Interviewer: The target is a PadR-family transcriptional regulator from Bacillota: MKSNPLTESTFYILLALASEPLHGYGIIKKVELLSENTIILAAGTLYGALENLKKSHLVDQMLIQDNSRRKVYQITDTGLEVLSHDYLRMKKLCLIAESILKKGEK

The starting binder is a nanobody, numbered sequentially rather than by an antibody scheme: QVQLVESGGGLVQAGGSLRLSCAASGRTSSLYAMGWFRQAPGKEREIVGAISGNGDSTYYADSVRGRVTISRDYAQNTVYLQMNSLKPEDTAVYYCAAGGGFGVSTVINMNYIRYWGQGTQVTVSS

Computed backbone of the complex, before any changes:
């Protein structure tokens, strides 16, 4: 699958959902944890991003049958492919740069 | 789009060993956490064990801990369940399952299972 690079926030949202399905607040907290608090998502920003990801078929929404009535988001097969592709792109870039940027080491 | 096919079931004497295999196919199948469930007659389906997408983490139900080992072969895209010291109580249909993400939590919680295999019968005779 070929796609444009993900924005940093989108990458973290998909990465959070790749580990487990989460409701919106759970996504915010997981992104904070994964990014070592460099990405702090406001609720409106998150839900706008989730709407775009749903439209692109990268995440699905499911309703958990319990008292909370919270919407739970999960990454789709396509979302996992997109996330994996972007990870591999970045890994390749790091490997290419390593031969030039690492001091005193072959 | 993932398909899971179990094999290796059969009849075995108590105290014996058996290895179940689950061949996975589909573009994202190697990314998912995978696991094994079992269902004995008249009982609910229960988890046996799970392994994360990259193999770093495993989970085993208390009823089988110490007697089973789950592993992955990425070249063959296959997950194995090695079962030792089998008891008649282990008699069940065993199902391979794939969660909806990398983490074992997507298998441990059965509501998050995205793909199931058809099942393979294991019968342990006394």
């Amino acid at each position: 699958m070929k796609s444009n690079p993900l924005t940093e926030s989108t990458f973290y949202i998909l990465l959070a959902l790749a580990s487990e399905p989460l409701h919106g607040y759970g996504i915010i907290k997981k992104v904070e944890l994964l990014s070592e608090n460099t990405i702090i998502l406001a609720a409106g920003t998150l839900y706008g991003a989730l709407e775009n990801l749903k439209k692109s078929h990268l995440v699905d929404q499911m309703l958990i049958q319990d008292n909370s009535r919270r919407k739970v988001y999960q990454i789709t097969d396509t979302g996992l492919e997109v996330l994996s592709h972007d990870y591999l792109r970045m890994k390749k870039l790091c490997l290419i740069a390593e031969s030039i940027l690492k001091k005193g080491e072959k | 789009q993932v398909q899971l096919v179990e094999s290796g079931g059969g009849l075995v004497q108590a105290g014996g060993s058996l290895r179940l295999s689950c061949a996975a196919s589909g573009r994202t199948s190697s990314l998912y956490a995978m696991g094994w469930f079992r269902q004995a007659p008249g009982k609910e389906r229960e988890i046996v064990g799970a392994i994360s997408g990259n193999g770093d983490s495993t989970y085993y139900a208390d009823s089988v801990r110490g007697r089973v080992t789950i592993s992955r072969d990425y070249a063959q895209n296959t997950v194995y369940l090695q079962m030792n010291s089998l008891k008649p109580e282990d008699t069940a249909v065993y199902y391979c399952a794939a969660g909806g993400g990398f983490g074992v939590s997507t298998v441990i919680n059965m509501n998050y299972i995205r793909y199931w295999g058809q099942g393979t019968q294991v019968t342990v005779s006394s």

Where do they meet?

Designer: The target offers a helical face with Asp77, Leu80 and Glu81, a stretch from Ala18 to Pro21, and nearby Met62 and Ile75. The binder approaches with its CDR1 and CDR3 loops. Every structure and binding effect here is computed, not measured.

Interviewer: The binder's Gly100, in CDR3, grazes the target's Ile75. How does G100D compare with the starting design?

Designer: Its predicted affinity falls far short, and no reliable pose emerges. A charged carboxylate may be costly to bury beside that nonpolar side chain.

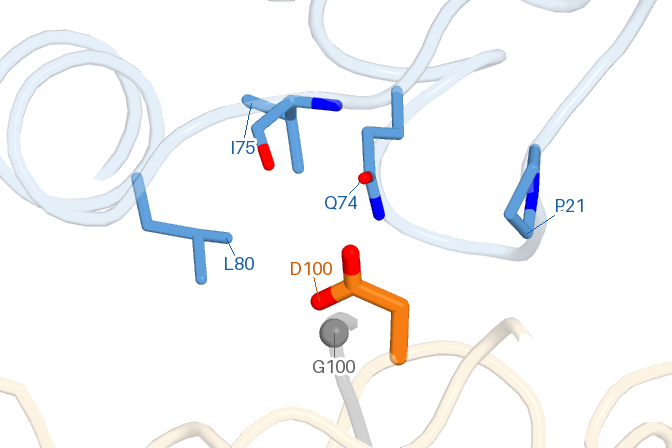
G100D laid onto the earlier pose near the target's Gln74 and Ile75, with the old side chain gray, the new one orange and target residues blue. In every panel, a dashed line is a polar contact in that particular model; only those that persist from model to model count as bonds in the text.

Interviewer: The binder's Leu31, in CDR1, rests on the target's Leu80. In CDR3, Phe102 packs against Ala18 and Leu80 and makes a backbone hydrogen bond to Ala18, Gly103 brushes Ala18 and Ser19, and Val107 has no lasting contact. True or false: L31M+F102A+G103H+V107I boosts affinity.

Designer: True, predicted affinity rises greatly, and this becomes the working design. Met31 reaches the target's Leu80 and Ser84. Ala102 bonds backbone to backbone with Ala18 and Ser19, as His103 does with Ser19, while Ile107 stays off the target. The binder also gains hydrogen bonds from Ser105 to Glu20 and from Gln1 to Asp77, and its Thr28 meets Leu80. Closer backbone pairing may help, but this design alone cannot apportion credit.

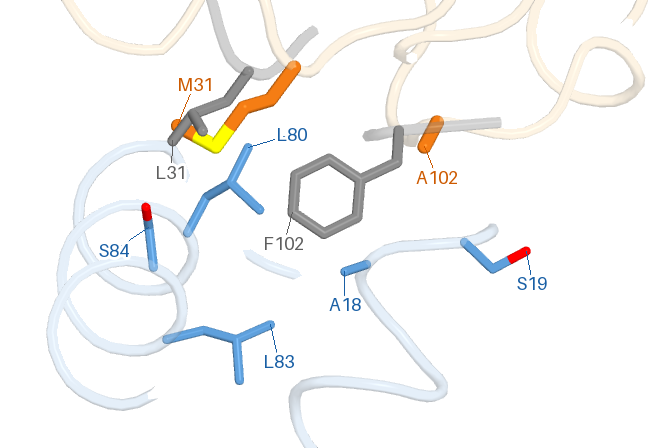
F102A and L31M near the target's Ala18, Ser19, Leu80 and Ser84.

Interviewer: The binder's Arg114, in CDR3, forms a salt bridge with the target's Asp77 and a hydrogen bond to the Ile75 backbone. Is the working design improved by R114F?

Designer: It appears not; predicted binding worsens sharply, leaving no trustworthy pose. Phenylalanine can supply neither the charge nor the hydrogen bond, which probably explains the drop.

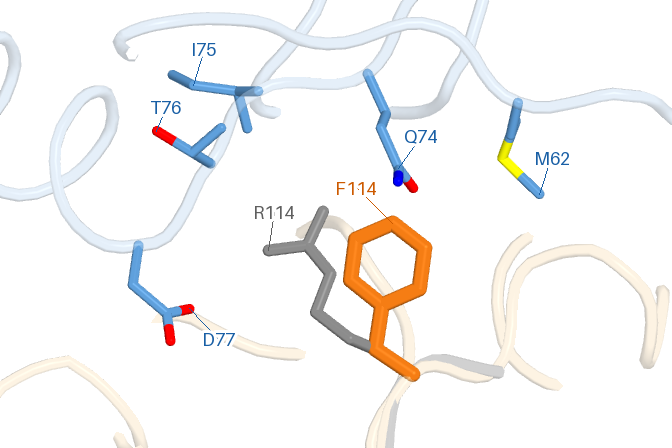
R114F laid onto the earlier pose near the target's Ile75 and Asp77.

Interviewer: In CDR1, Arg27 pairs with the target's Glu81, and Tyr32 hydrogen-bonds to Asp77 while touching Leu80. In CDR3, Gly101 skims Ala18 and Ser19, and Tyr112 lies on Pro21, Met62 and Ile64. Does R27H+Y32F+G101L+Y112L weaken the interaction?

Designer: Yes, severely in the prediction, and the binder's placement becomes uncertain. It gives up a dependable positive charge, a hydroxyl and an aromatic contact while adding bulk at a glycine. Any of these could be responsible.

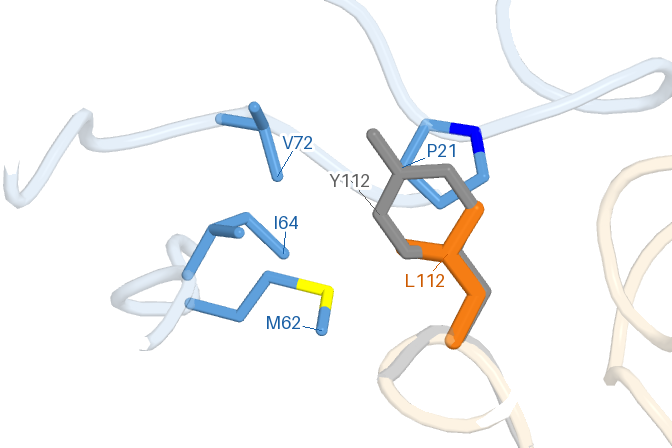
Y112L laid onto the earlier pose near the target's Pro21, Met62 and Ile64.

Interviewer: Back to the binder's Arg114, which holds the target's Asp77 and Ile75. Verdict on R114W?

Designer: Predicted to be highly detrimental, with no dependable pose. Tryptophan can donate a hydrogen bond but is uncharged, like phenylalanine. Both results suggest that an aromatic ring cannot stand in for the salt bridge.

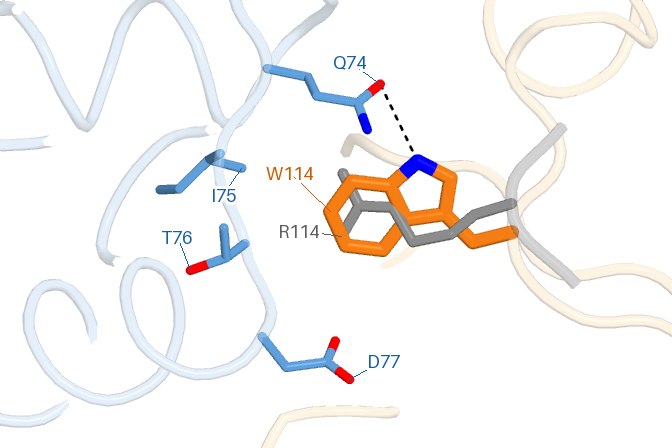
R114W near the target's Ile75 and Asp77.

Interviewer: The binder's Tyr32, Arg114 and Tyr115 all bond to the target's Asp77, and Tyr112 covers the patch around Met62. How does Y32V+Y112D+R114F+Y115F compare with the working design?

Designer: It is predicted to bind far less well, and no convincing arrangement appears. Asp77 loses three side-chain partners, and a nonpolar patch faces an acid. R114F is already damaging alone, so we learn little about the others.

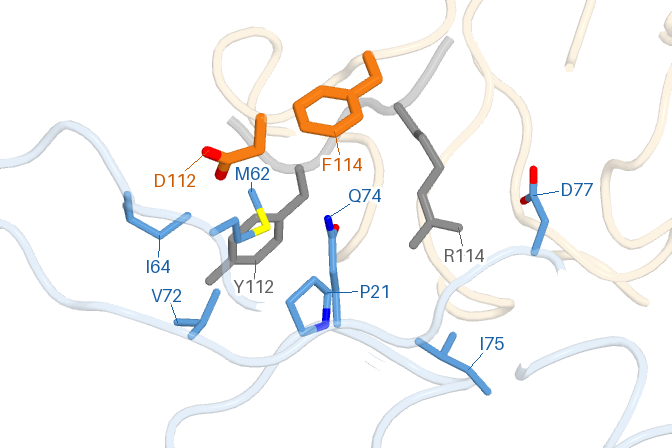
R114F and Y112D laid onto the earlier pose near the target's Pro21, Met62 and Asp77.

Interviewer: The binder's Ser105, in CDR3, hydrogen-bonds to the target's Glu20. True or false: S105T raises affinity.

Designer: False; computed affinity stays about level, so serine remains. Threonine makes the same hydrogen bond, and its extra methyl group seems to add nothing.

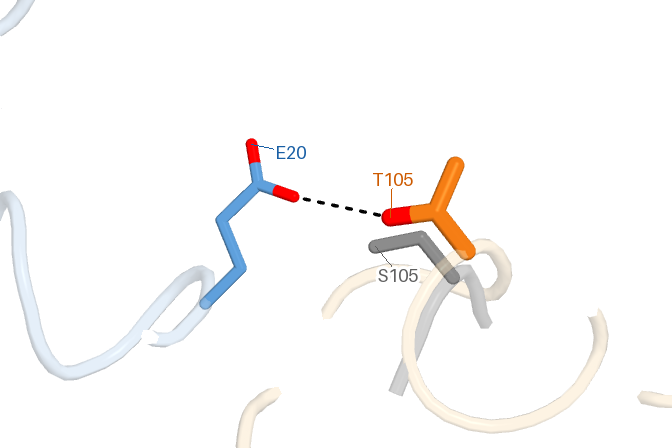
S105T beside the target's Glu20.

Interviewer: The binder's Tyr112 sits against the target's Pro21, Met62 and Ile64. Does Y112R improve the binder?

Designer: Apparently not; expected binding is much worse, and the pose cannot be trusted. Those three residues are nonpolar, so they probably suit a broad ring better than a flexible, charged side chain.

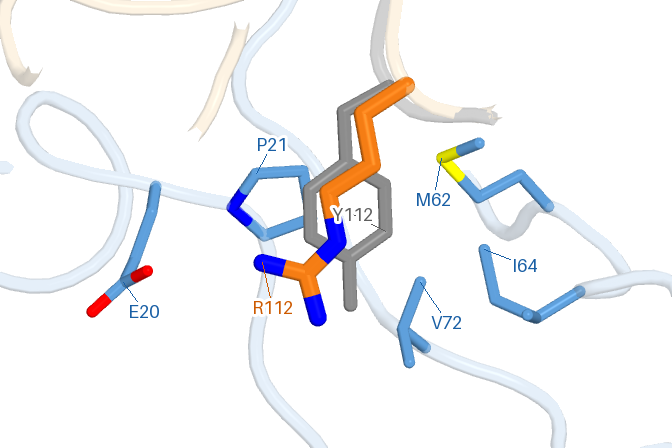
Y112R laid onto the earlier pose near the target's Pro21, Met62 and Ile64.

Interviewer: The binder's Met31 touches the target's Leu80 and Ser84. Does M31Y weaken the interaction?

Designer: No, the modelled strength is essentially unaffected, and methionine stays. Tyrosine keeps both contacts and adds a hydrogen bond to Ser84, while the binder's Gln1 loses its bond to Asp77. The position seems to tolerate either side chain.

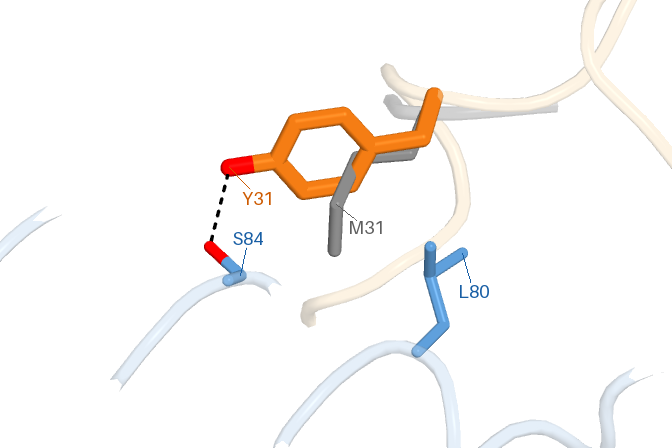
M31Y beside the target's Leu80 and Ser84.

Interviewer: The binder's Tyr32 donates a hydrogen bond to the target's Asp77 and leans on Leu80. Verdict on Y32R?

Designer: Beneficial in the prediction, and it joins the working design. Arg32 forms a salt bridge with Asp77. Its packing on Leu80 goes, as do the contacts from the binder's Gln1 to Asp77, Thr28 to Glu81 and Arg114 to the Ile75 backbone. A second positive charge at this acid seems to outweigh those losses.

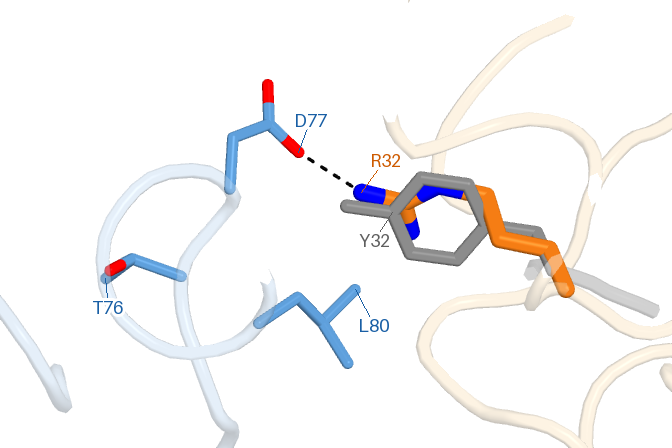
Y32R near the target's Asp77 and Leu80.

Interviewer: Ile113, in the binder's CDR3, makes no persistent contact with the target. How does I113V compare?

Designer: It closely matches the working design in predicted affinity and is not adopted. Valine also stays clear of the target, so trimming one carbon probably changes little.

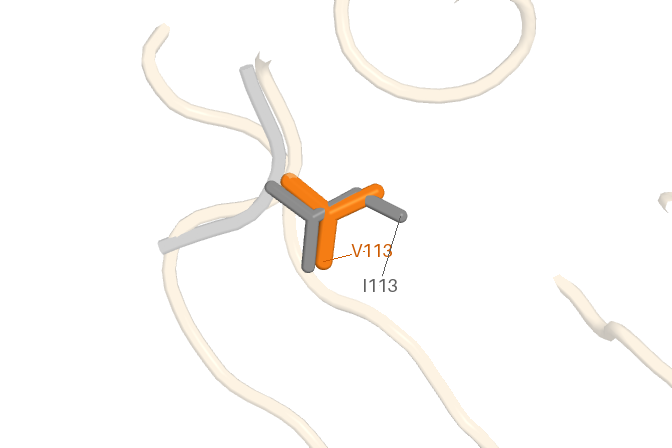
I113V, with no target residue close enough to be drawn.

Interviewer: The binder's Ala102 pairs its backbone with the target's Ala18 and Ser19. True or false: A102F boosts affinity.

Designer: False; predicted affinity drops steeply. Yet the backbone bonds survive, Phe102 packs on Ala18, and the binder's His103 now packs on Ser19, so the contacts don't explain it. The ring may strain the loop. This reversal does suggest that alanine contributes to the earlier gain from four replacements.

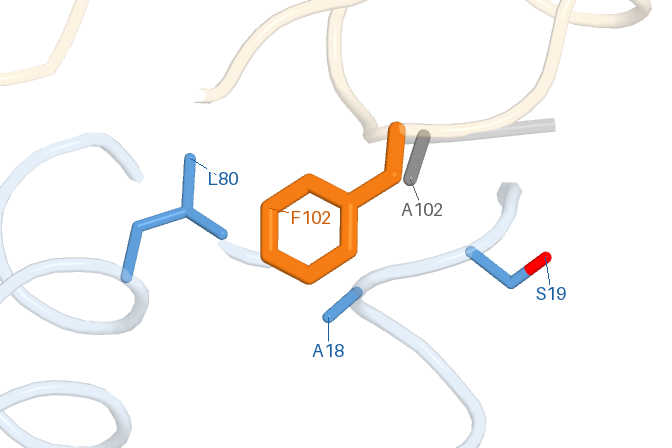
A102F near the target's Ala18, Ser19 and Leu80.

Interviewer: The binder's Thr28 touches the target's Asp77 and Leu80, Arg32 pairs with Asp77, Ser105 bonds to Glu20, and Tyr112 covers Pro21 and Met62. Is the binder improved by T28I+R32W+S105T+Y112V?

Designer: It appears not; modelled binding is far poorer, with no settled pose. S105T is neutral alone in an earlier design, so suspicion falls on the rest, particularly the removal of Arg32's charge and Tyr112's ring. Their effects cannot be separated.

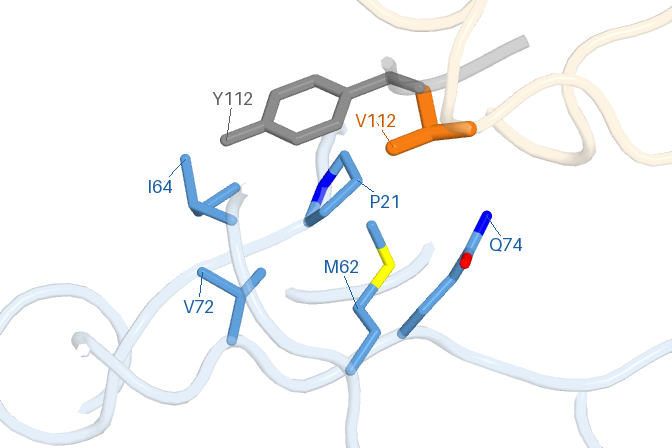
Y112V near the target's Pro21, Met62 and Ile64.

Interviewer: The binder still has Gly100, just brushing the target's Ile75. Does G100L weaken the interaction?

Designer: No, the interaction is predicted to tighten, and the working design takes it on. Leu100 packs against the target's Met62 and Gln74. It probably fills space that glycine leaves empty, without the cost of burying a charge as aspartate would.

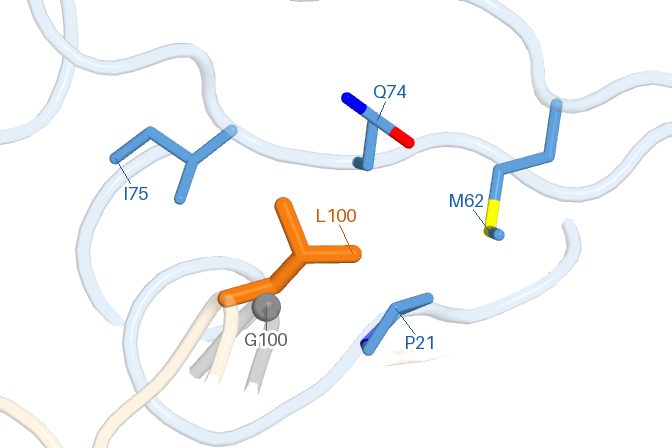
G100L near the target's Met62, Gln74 and Ile75.

Interviewer: The binder's Met31 lies on the target's Leu80 and Ser84, and His103 makes a backbone bond to Ser19. Val104 and Ile108, in CDR3, have no regular target contact. Verdict on M31G+H103K+V104S+I108V?

Designer: Strongly detrimental by prediction, and the pose is in doubt. Glycine removes the side chain that covers Leu80 and may loosen CDR1. The other replacements could alter the shape of CDR3, so no single culprit stands out.

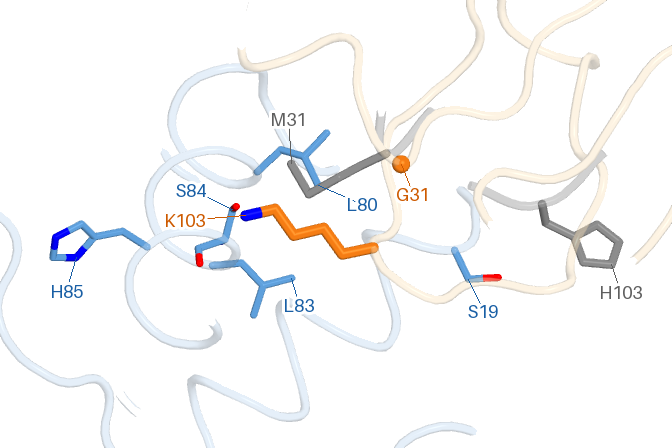
M31G and H103K laid onto the earlier pose near the target's Ser19, Leu80 and Ser84.

Interviewer: Take Met31 again, on the target's Leu80 and Ser84, along with the binder's Gly101 and Ala102 beside Ala18 and Ser19, and Thr106 against Glu20. How does M31W+G101V+A102L+T106H compare?

Designer: It falls far below the working design in expected affinity, with no credible placement. All four side chains grow, so crowding is plausible. That would fit the phenylalanine result at 102, though nothing is isolated here.

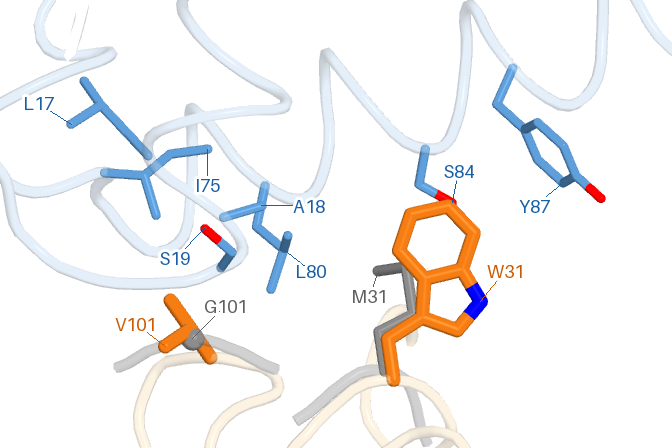
G101V and M31W near the target's Ala18, Ser19, Leu80 and Ser84.

Interviewer: The binder's Leu100 packs on the target's Met62 and Gln74. True or false: L100T increases affinity.

Designer: False; computed affinity goes down a long way, and the pose shifts. Thr100 hydrogen-bonds to the target's Ile75 backbone and touches Leu80. The binder's Arg27 forms a salt bridge with Asp77 and stops packing on Glu81, Ser30 bonds to Asp77, and both Thr28 and Met31 leave Leu80. The new polar bonds apparently cannot repay the lost packing. As with aspartate, a short polar side chain seems ill suited here.

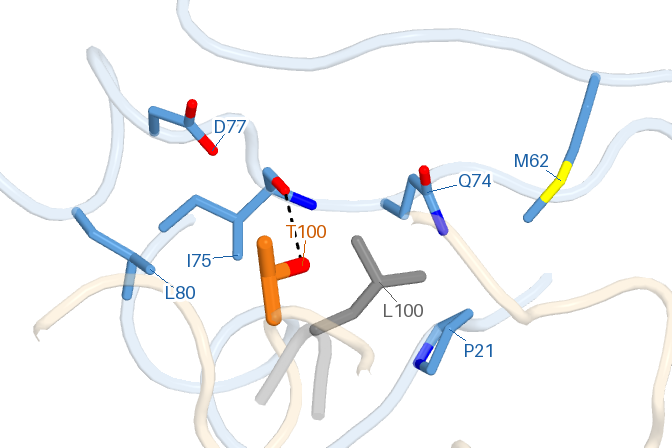
L100T near the target's Met62, Gln74, Ile75 and Leu80.

Interviewer: Which design comes out best overall?

Designer: The one carrying L31M+Y32R+G100L+F102A+G103H+V107I. It is predicted to bind far better than the start, with a confidently modelled interface.

Its sequence is: QVQLVESGGGLVQAGGSLRLSCAASGRTSSMRAMGWFRQAPGKEREIVGAISGNGDSTYYADSVRGRVTISRDYAQNTVYLQMNSLKPEDTAVYYCAAGLGAHVSTIINMNYIRYWGQGTQVTVSS

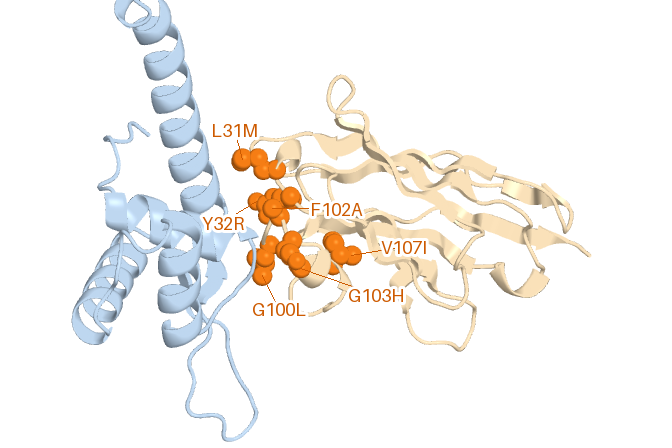
The whole final complex, with the target pale blue, the binder pale orange and side chains that differ from the start as orange spheres.

Interviewer: What does this target want from a binder?

Designer: The predictions favor positive charge around the target's Asp77, supplied by the binder's Arg32 and Arg114 and joined by a hydrogen bond from Tyr115. Arg27 pairs with Glu81, though it is never tested alone.

They also favor nonpolar packing, with the binder's Leu100 on Met62 and Gln74, Tyr112 on Pro21 and Met62, and methionine or tyrosine at 31 on Leu80 and Ser84. Along the target's Ala18 and Ser19, the binder's 102 and 103 pair through their backbones, with a small side chain preferred at 102. Serine or threonine at 105 serves Glu20.

They argue against aromatic replacements for Arg114, arginine at 112, short polar or acidic residues at 100, and a bulky ring at 102, even when it adds contacts.